Side-chain preferences of an antibody Fv against ribosomal protein bS6

The surface covered by this antibody Fv was a stretch of β-strands and flanking loops on small ribosomal subunit protein bS6 from Lentisphaerota. It mixed exposed hydrophobic side chains with charged residues and accessible backbone. All structures and binding effects described here were computed rather than measured, and they may be mistaken.

Target sequence: MKKYEAVFILDIRRTDDEGAAFCKEFSELIASLGGTLESTTPMGRRQFTYEIDKRKAGIYFDFVFELETAKVKDIKEKYKLDERILRNLIVIYDRPAATENAPVALNME

Starting design: VH: QVQLVQSGAEVKKPGASVKVSCKASGYKIENYAMNWMRQAPGQGLEWMGWIYHWIDMATYADKFQGRVTFTLDTSISTAYMELSRLRSDDTAVYYCARKLGAALSGPLLYWGQGTLVTVSS VL: DVVMTQSPLSLPVTLGQPASISCRSSQSVLNSNGKNYLHWYLQKPGQSPQLLIYLASNRYSGVPDRFSGSGSGTDFTLKISRVEAEDVGVYYCMQDLHTPTTFGQGTKLEIK

Predicted starting complex, target first:
Amino acid sequence: MKKYEAVFILDIRRTDDEGAAFCKEFSELIASLGGTLESTTPMGRRQFTYEIDKRKAGIYFDFVFELETAKVKDIKEKYKLDERILRNLIVIYDRPAATENAPVALNME
Amino acid sequence: QVQLVQSGAEVKKPGASVKVSCKASGYKIENYAMNWMRQAPGQGLEWMGWIYHWIDMATYADKFQGRVTFTLDTSISTAYMELSRLRSDDTAVYYCARKLGAALSGPLLYWGQGTLVTVSS
Amino acid sequence: DVVMTQSPLSLPVTLGQPASISCRSSQSVLNSNGKNYLHWYLQKPGQSPQLLIYLASNRYSGVPDRFSGSGSGTDFTLKISRVEAEDVGVYYCMQDLHTPTTFGQGTKLEIK
């Protein structure tokens, strides 16, 4: 089990509910993979400096979750051909441990 | 082990430009937004904007729009802030900082040591 | 722009006594996810700012438990239960729910 962060950029033209269905599906996917969704952060509609897939703007979501490392590929495969998604990124979430006087533990690659 | 190391102090004349570097280690700079702030002597912190490579996006505070440019060189893990048409009130310490995570909102966790830019005639 | 207003701006405190710093935002910083995007920083003399409290009430790793944050929406408080000499510096609140990101004016804590 490791903690991960995923950022998704949704296509405004294919997202008519501000991403509500997508967020529900993502939560269910994490649960089905035996993970725990810790947070969902809507980051709103953002204008791109340059076009992404001929779009000038997108809707951003950030998810923090715990999952077995072997299952991260299942997230990537689930969304590989999903037309709602312009871009996504999954990184190891390096939140420091909340312990007294402990140094910050960083999981850097 | 995330570390941000900035270029040294600079003295400039009004009308010139300055380019401050911020070298990152311990993470891939393309995956996180790099934020820039400044702090005039004896004054508070002021956000200038950010650049986020993997989405090819930069945002500038309105006050600096048209005078500031953020760039990245991912091959040497370095972010740059260039401020043009310098004025004496641009005298400040300039900071780069990265957030705790990859989200556009969240606390600024890792800060560079600051770069003093002095603009005087 | 969301204006962040701190009070007091100057805070002389006797060692061992409590301190309290207020931060008020001109717009709510409470996101639809139930979290307040309000963070507290300490800038010690000659240093870069360092994170103390994030999302209103969470202490960053290694921050002593004498620091606590509270509040929601537009009104936030940083408390230090017993001020120590190492607490000297300027405290900033920051919001980053709304673009542009904005800081409070700062509160300079000094030992009197």

Numbering is sequential along each chain. Binder residues are marked VH or VL, and unmarked residues belong to the target. At the start, CDR-H2 covered the strand residues V7, I9 and L89 and reached the loop around T49. CDR-H3 lay across E5, M43 and Y93, while VL touched the regions around P42 and P96.

Step 1, VH G101V, was predicted to reduce affinity sharply from the start. This CDR-H3 glycine had only grazed target E5 and Y93, and with valine the complex could not be modelled reliably. The next two loop residues hydrogen-bonded to E5 through their backbone, so the loop may have needed glycine's small size or flexibility.

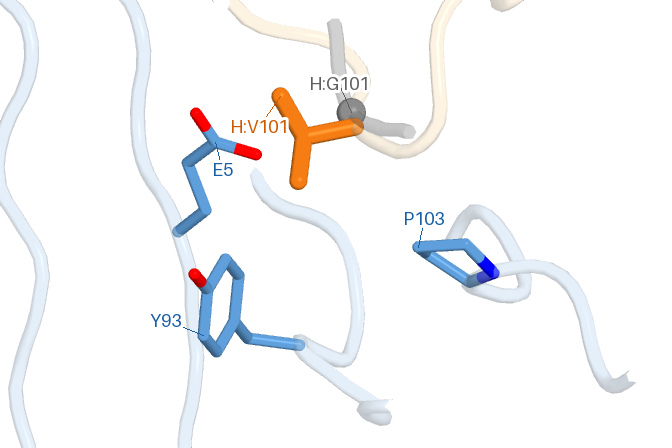
VH G101V near target E5 and Y93, with the old side chain gray, the new one orange and target residues blue. Dashes in these pictures mark polar contacts in a single prediction; a bond that most other predictions lack is treated as absent in the text.

Step 2, VH W54V, also had worse predicted binding than the start. The CDR-H2 tryptophan had rested against target V7, I9, R87, N88 and L89, with a backbone hydrogen bond to R87. The variant had no dependable placement. Valine is hydrophobic but was probably too short to span this patch.

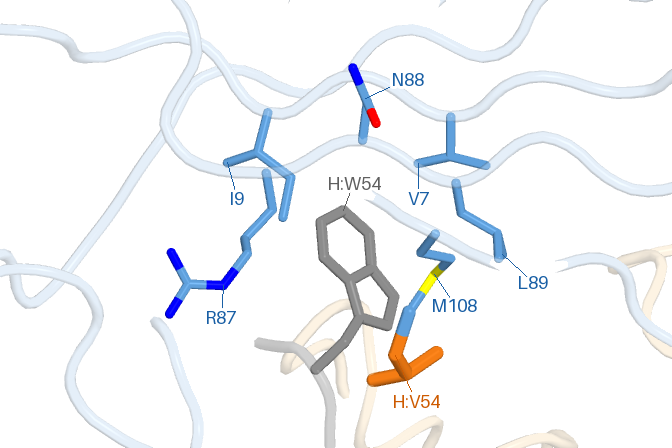
VH W54V with target V7, I9, R87, N88 and L89.

Step 3 combined VH W54F and VH I55A, and the variant was predicted to be a much stronger binder than the start. Phenylalanine kept the tryptophan's contacts. Alanine gave up target I9 but stayed against Y60 and added a backbone hydrogen bond to it. Next door, VH D56 gained a hydrogen bond to the Y50 backbone and contact with I52. Smaller side chains may have let CDR-H2 settle closer, though neither edit was tested alone. This variant became the current lead.

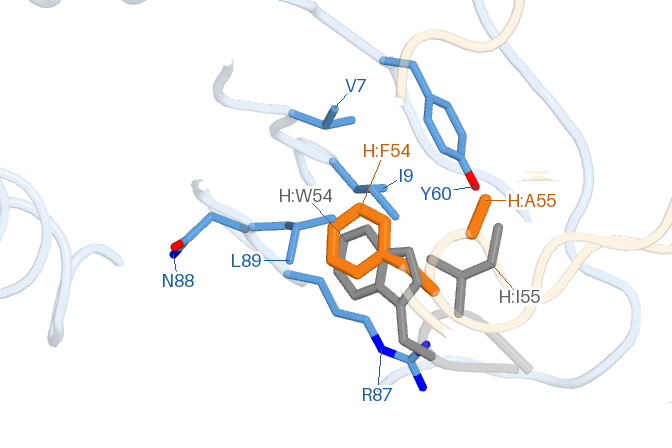
VH W54F and VH I55A with target V7, I9, Y60, R87 and L89.

Step 4, VH G101D with VH L104N, produced far looser predicted binding than the current lead. The CDR-H3 leucine had lain against target M43, R46 and Y60, and the variant yielded no trustworthy structure. Aspartate may have crowded the glycine site or been repelled by E5, while asparagine offered less nonpolar surface. Their effects could not be separated.

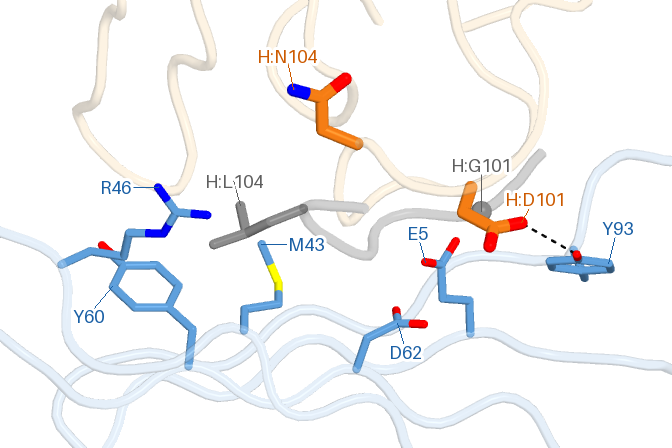
VH G101D and VH L104N with target E5, M43, R46, Y60 and Y93.

Step 5, VH L104Y with VL Y60F, gave a predicted loss of affinity. The new tyrosine kept target M43 and made a backbone hydrogen bond to D62, but left R46 and Y60. VL F60, in CDR-L2, still touched P96. The binder shifted, and although VH S105 gained hydrogen bonds to E5 and D62, CDR-H2 lost backbone bonds to T49 and contact with I52. Accommodating the larger ring in one loop may have displaced the other.

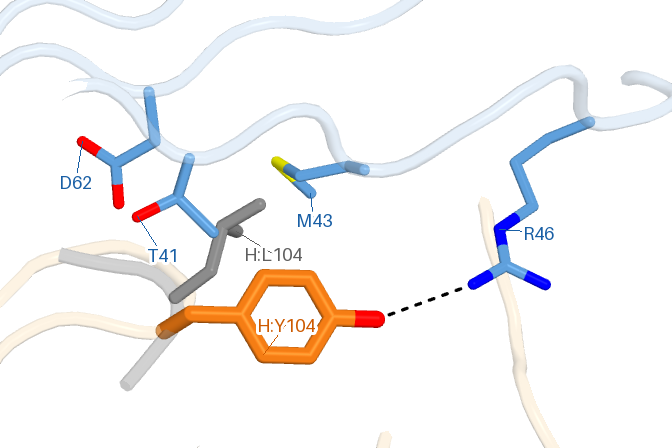
VH L104Y with target T41, M43, R46 and D62, the old binder overlaid on the new pose.

In step 6, the VH S105L variant was expected to gain affinity, and it became the current lead. The CDR-H3 serine had only brushed target M43 and R46, whereas leucine packed against T41 and M43. The binder moved, bringing VH A103 onto M43 and taking VH D56 off I52. The gain plausibly came from covering the methionine with a nonpolar side chain.

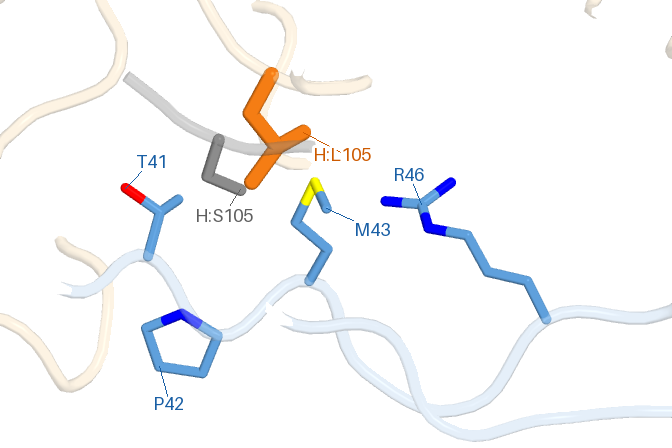
VH S105L with target T41, P42, M43 and R46.

Step 7, VH F54H with VH L104I, was modelled as a strongly affinity-reducing change. Of the phenylalanine's partners, histidine retained only target L89. In the altered pose, neighbouring CDR-H2 residues lost contacts with Y60, T49 and R46. Isoleucine kept M43 and R46 and added Y60, so the contacts pointed toward the more polar histidine without clearing the other edit.

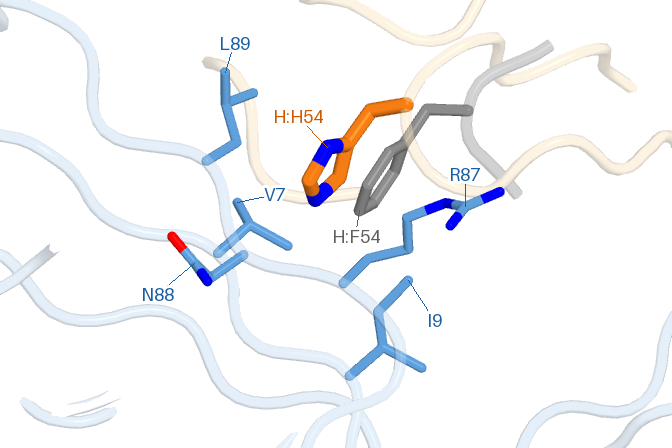
VH F54H with target V7, I9, R87, N88 and L89.

Step 8, VL Y60L with VL L97R, came out about equivalent to the current lead in predicted binding and was not kept. Leucine held target P96 and reached A97 and A98, while VL S61 gained a backbone hydrogen bond with A98. VL position 97, in CDR-L3, had no lasting contact before or after. Extra contact along this target loop brought no evident benefit.

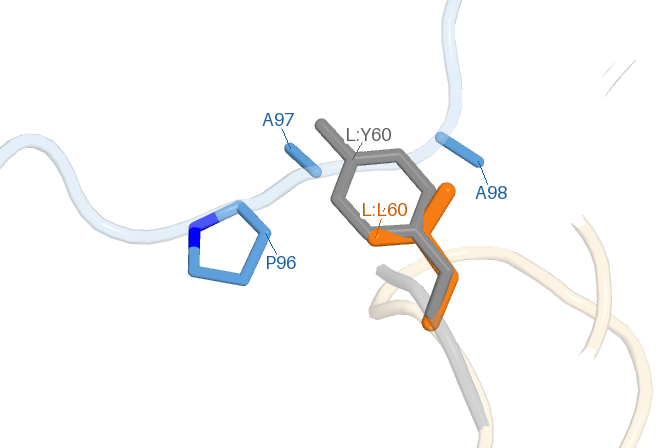
VL Y60L with target P96, A97 and A98, the old binder overlaid on the new pose.

Step 9, VL Y54W with VL N58F, gave a binder predicted to be about as good as the current lead, which stayed in place. Replacing the framework tyrosine removed a hydrogen bond to target R95, and neither new ring engaged the target consistently. The CDR-L2 asparagine had not done so either. The lost bond apparently mattered little.

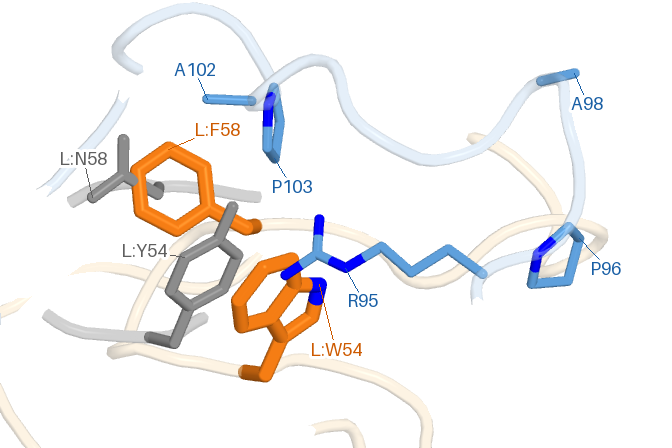
VL Y54W and VL N58F with target R95, P96 and A98.

Step 10, VH Y32E with VH G101R, led to much looser computed binding. The CDR-H1 tyrosine had only skimmed target V91 and I92, and the variant could not be placed with confidence. Neither edit was isolated, but variants with hydrophobic, acidic and basic replacements for VH G101 had all fared very poorly, suggesting a limit of space or backbone shape more than of charge.

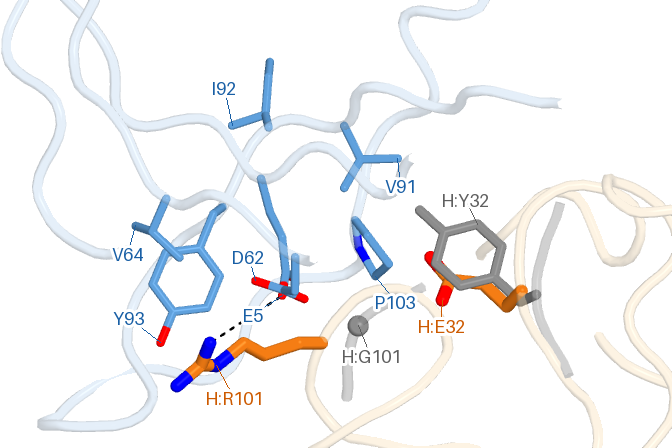
VH Y32E and VH G101R with target E5, V91, I92 and Y93.

Step 11, VH H53Q with VH L105I, brought a predicted affinity gain and became the current lead. Glutamine, like histidine, made only glancing contact with target R87, and isoleucine covered T41 and M43 as leucine had. Elsewhere, VH D56 gained packing against F48 and I52. The edited residues' own contacts did not explain the gain or show which edit supplied it.

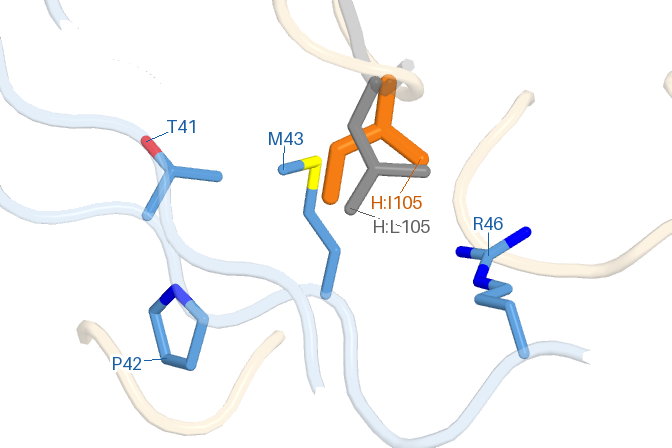
VH L105I with target T41, P42, M43 and R46.

In step 12, the variant with VH Q53N and VL N33T was expected to lose affinity. VH N53 still scarcely reached target R87. In CDR-L1, threonine stayed against P42 but lacked the asparagine's hydrogen bond to the T40 backbone. The binder shifted, and CDR-H2 lost hydrogen bonds to Y60 and Y50, although VH M57 gained Q47 and F48. The missing bonds offered a plausible cause, but either edit could have contributed.

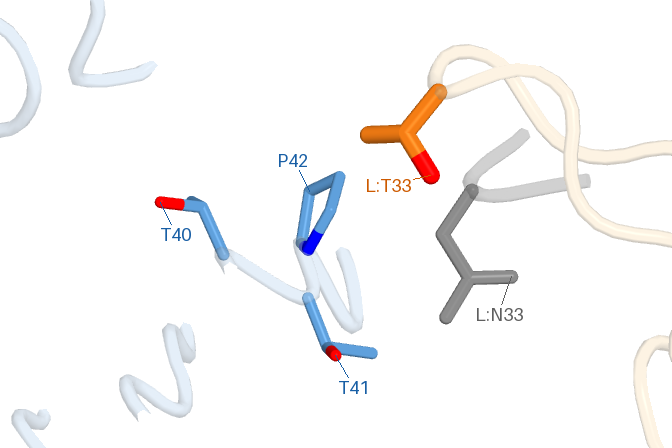
VL N33T with target T40, T41 and P42.

Step 13, VH F54H alone, was predicted to be an affinity-reducing change. Histidine stayed against target R87, N88 and L89 but lost V7, I9 and the backbone bond to R87. The pose changed, and a new salt bridge from VH D56 to R87 came alongside lost hydrogen bonds to Y60 and Y50. A smaller, polar ring seemed a poor match for the aliphatic side of this patch.

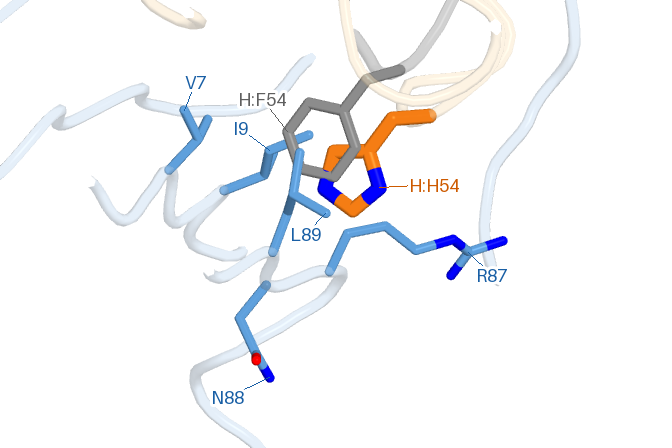
VH F54H beside target V7, I9, R87, N88 and L89.

Step 14, VH F54H with VH I105N, was far worse than the current lead in predicted binding, and no reliable complex emerged. Because the drop exceeded that for histidine alone, asparagine probably added its own penalty. That fitted a preference for nonpolar cover over target T41 and M43, where serine had also done less well.

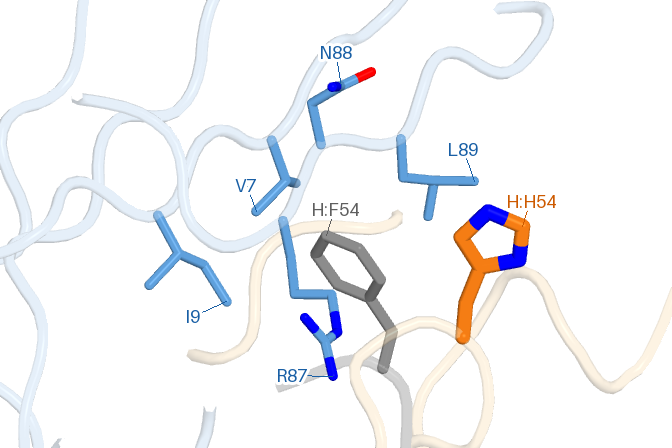
The VH F54H edit of this pair, with target V7, I9, R87 and L89.

Step 15, VH F54T with VL Y60F, was modelled as a much weaker binder than the current lead. Threonine made no persistent target contact. The binder rearranged, with VH Y52 moving onto V7 and L89 and VH A55 leaving target Y60. VL F60 kept P96 and added P103, so removal of the VH ring was the likelier cause, in keeping with the earlier valine result.

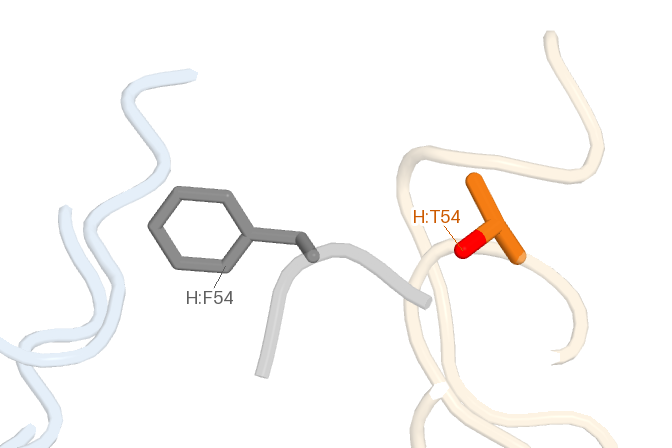
VH F54T, the old binder overlaid on the new pose, with no target residue near enough to draw.

The best design overall came from step 11 and ranked far above the start, with a confidently predicted interface. It carried VH H53Q, VH W54F, VH I55A and VH S105I, with VL unchanged.

Final design: VH: QVQLVQSGAEVKKPGASVKVSCKASGYKIENYAMNWMRQAPGQGLEWMGWIYQFADMATYADKFQGRVTFTLDTSISTAYMELSRLRSDDTAVYYCARKLGAALIGPLLYWGQGTLVTVSS VL: DVVMTQSPLSLPVTLGQPASISCRSSQSVLNSNGKNYLHWYLQKPGQSPQLLIYLASNRYSGVPDRFSGSGSGTDFTLKISRVEAEDVGVYYCMQDLHTPTTFGQGTKLEIK

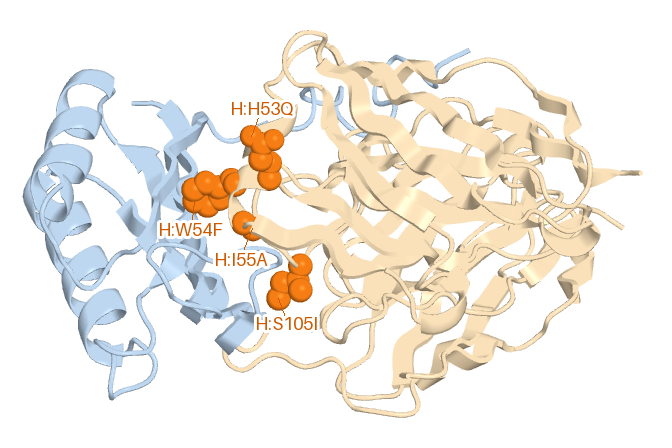
The final complex, with the target pale blue, the binder pale orange and side chains that differ from the start as orange spheres.

The predictions favored nonpolar cover on two patches of the target's strands. Over V7, I9 and L89, they preferred phenylalanine at VH 54, paired with a small alanine at VH 55. Around M43, they preferred leucine at VH 104 and an aliphatic residue at VH 105, best as isoleucine together with VH Q53. Hydrogen bonds framed these patches, from CDR-H2 to T49, Y50 and Y60, from the CDR-H3 backbone to E5, and from VL N31 and VL N33 to the P42 and T40 backbone. VH R98 added a salt bridge to D94.

The same predictions argued for keeping glycine at VH 101 and avoiding small or polar residues at VH 54 and polar ones at VH 105. Variants replacing VH L104 or VL N33 also ranked lower, though always with a second edit. VL edits facing target R95 to A98 offered no predicted gain, so the priority was a close hydrophobic fit by VH that left the surrounding hydrogen bonds intact.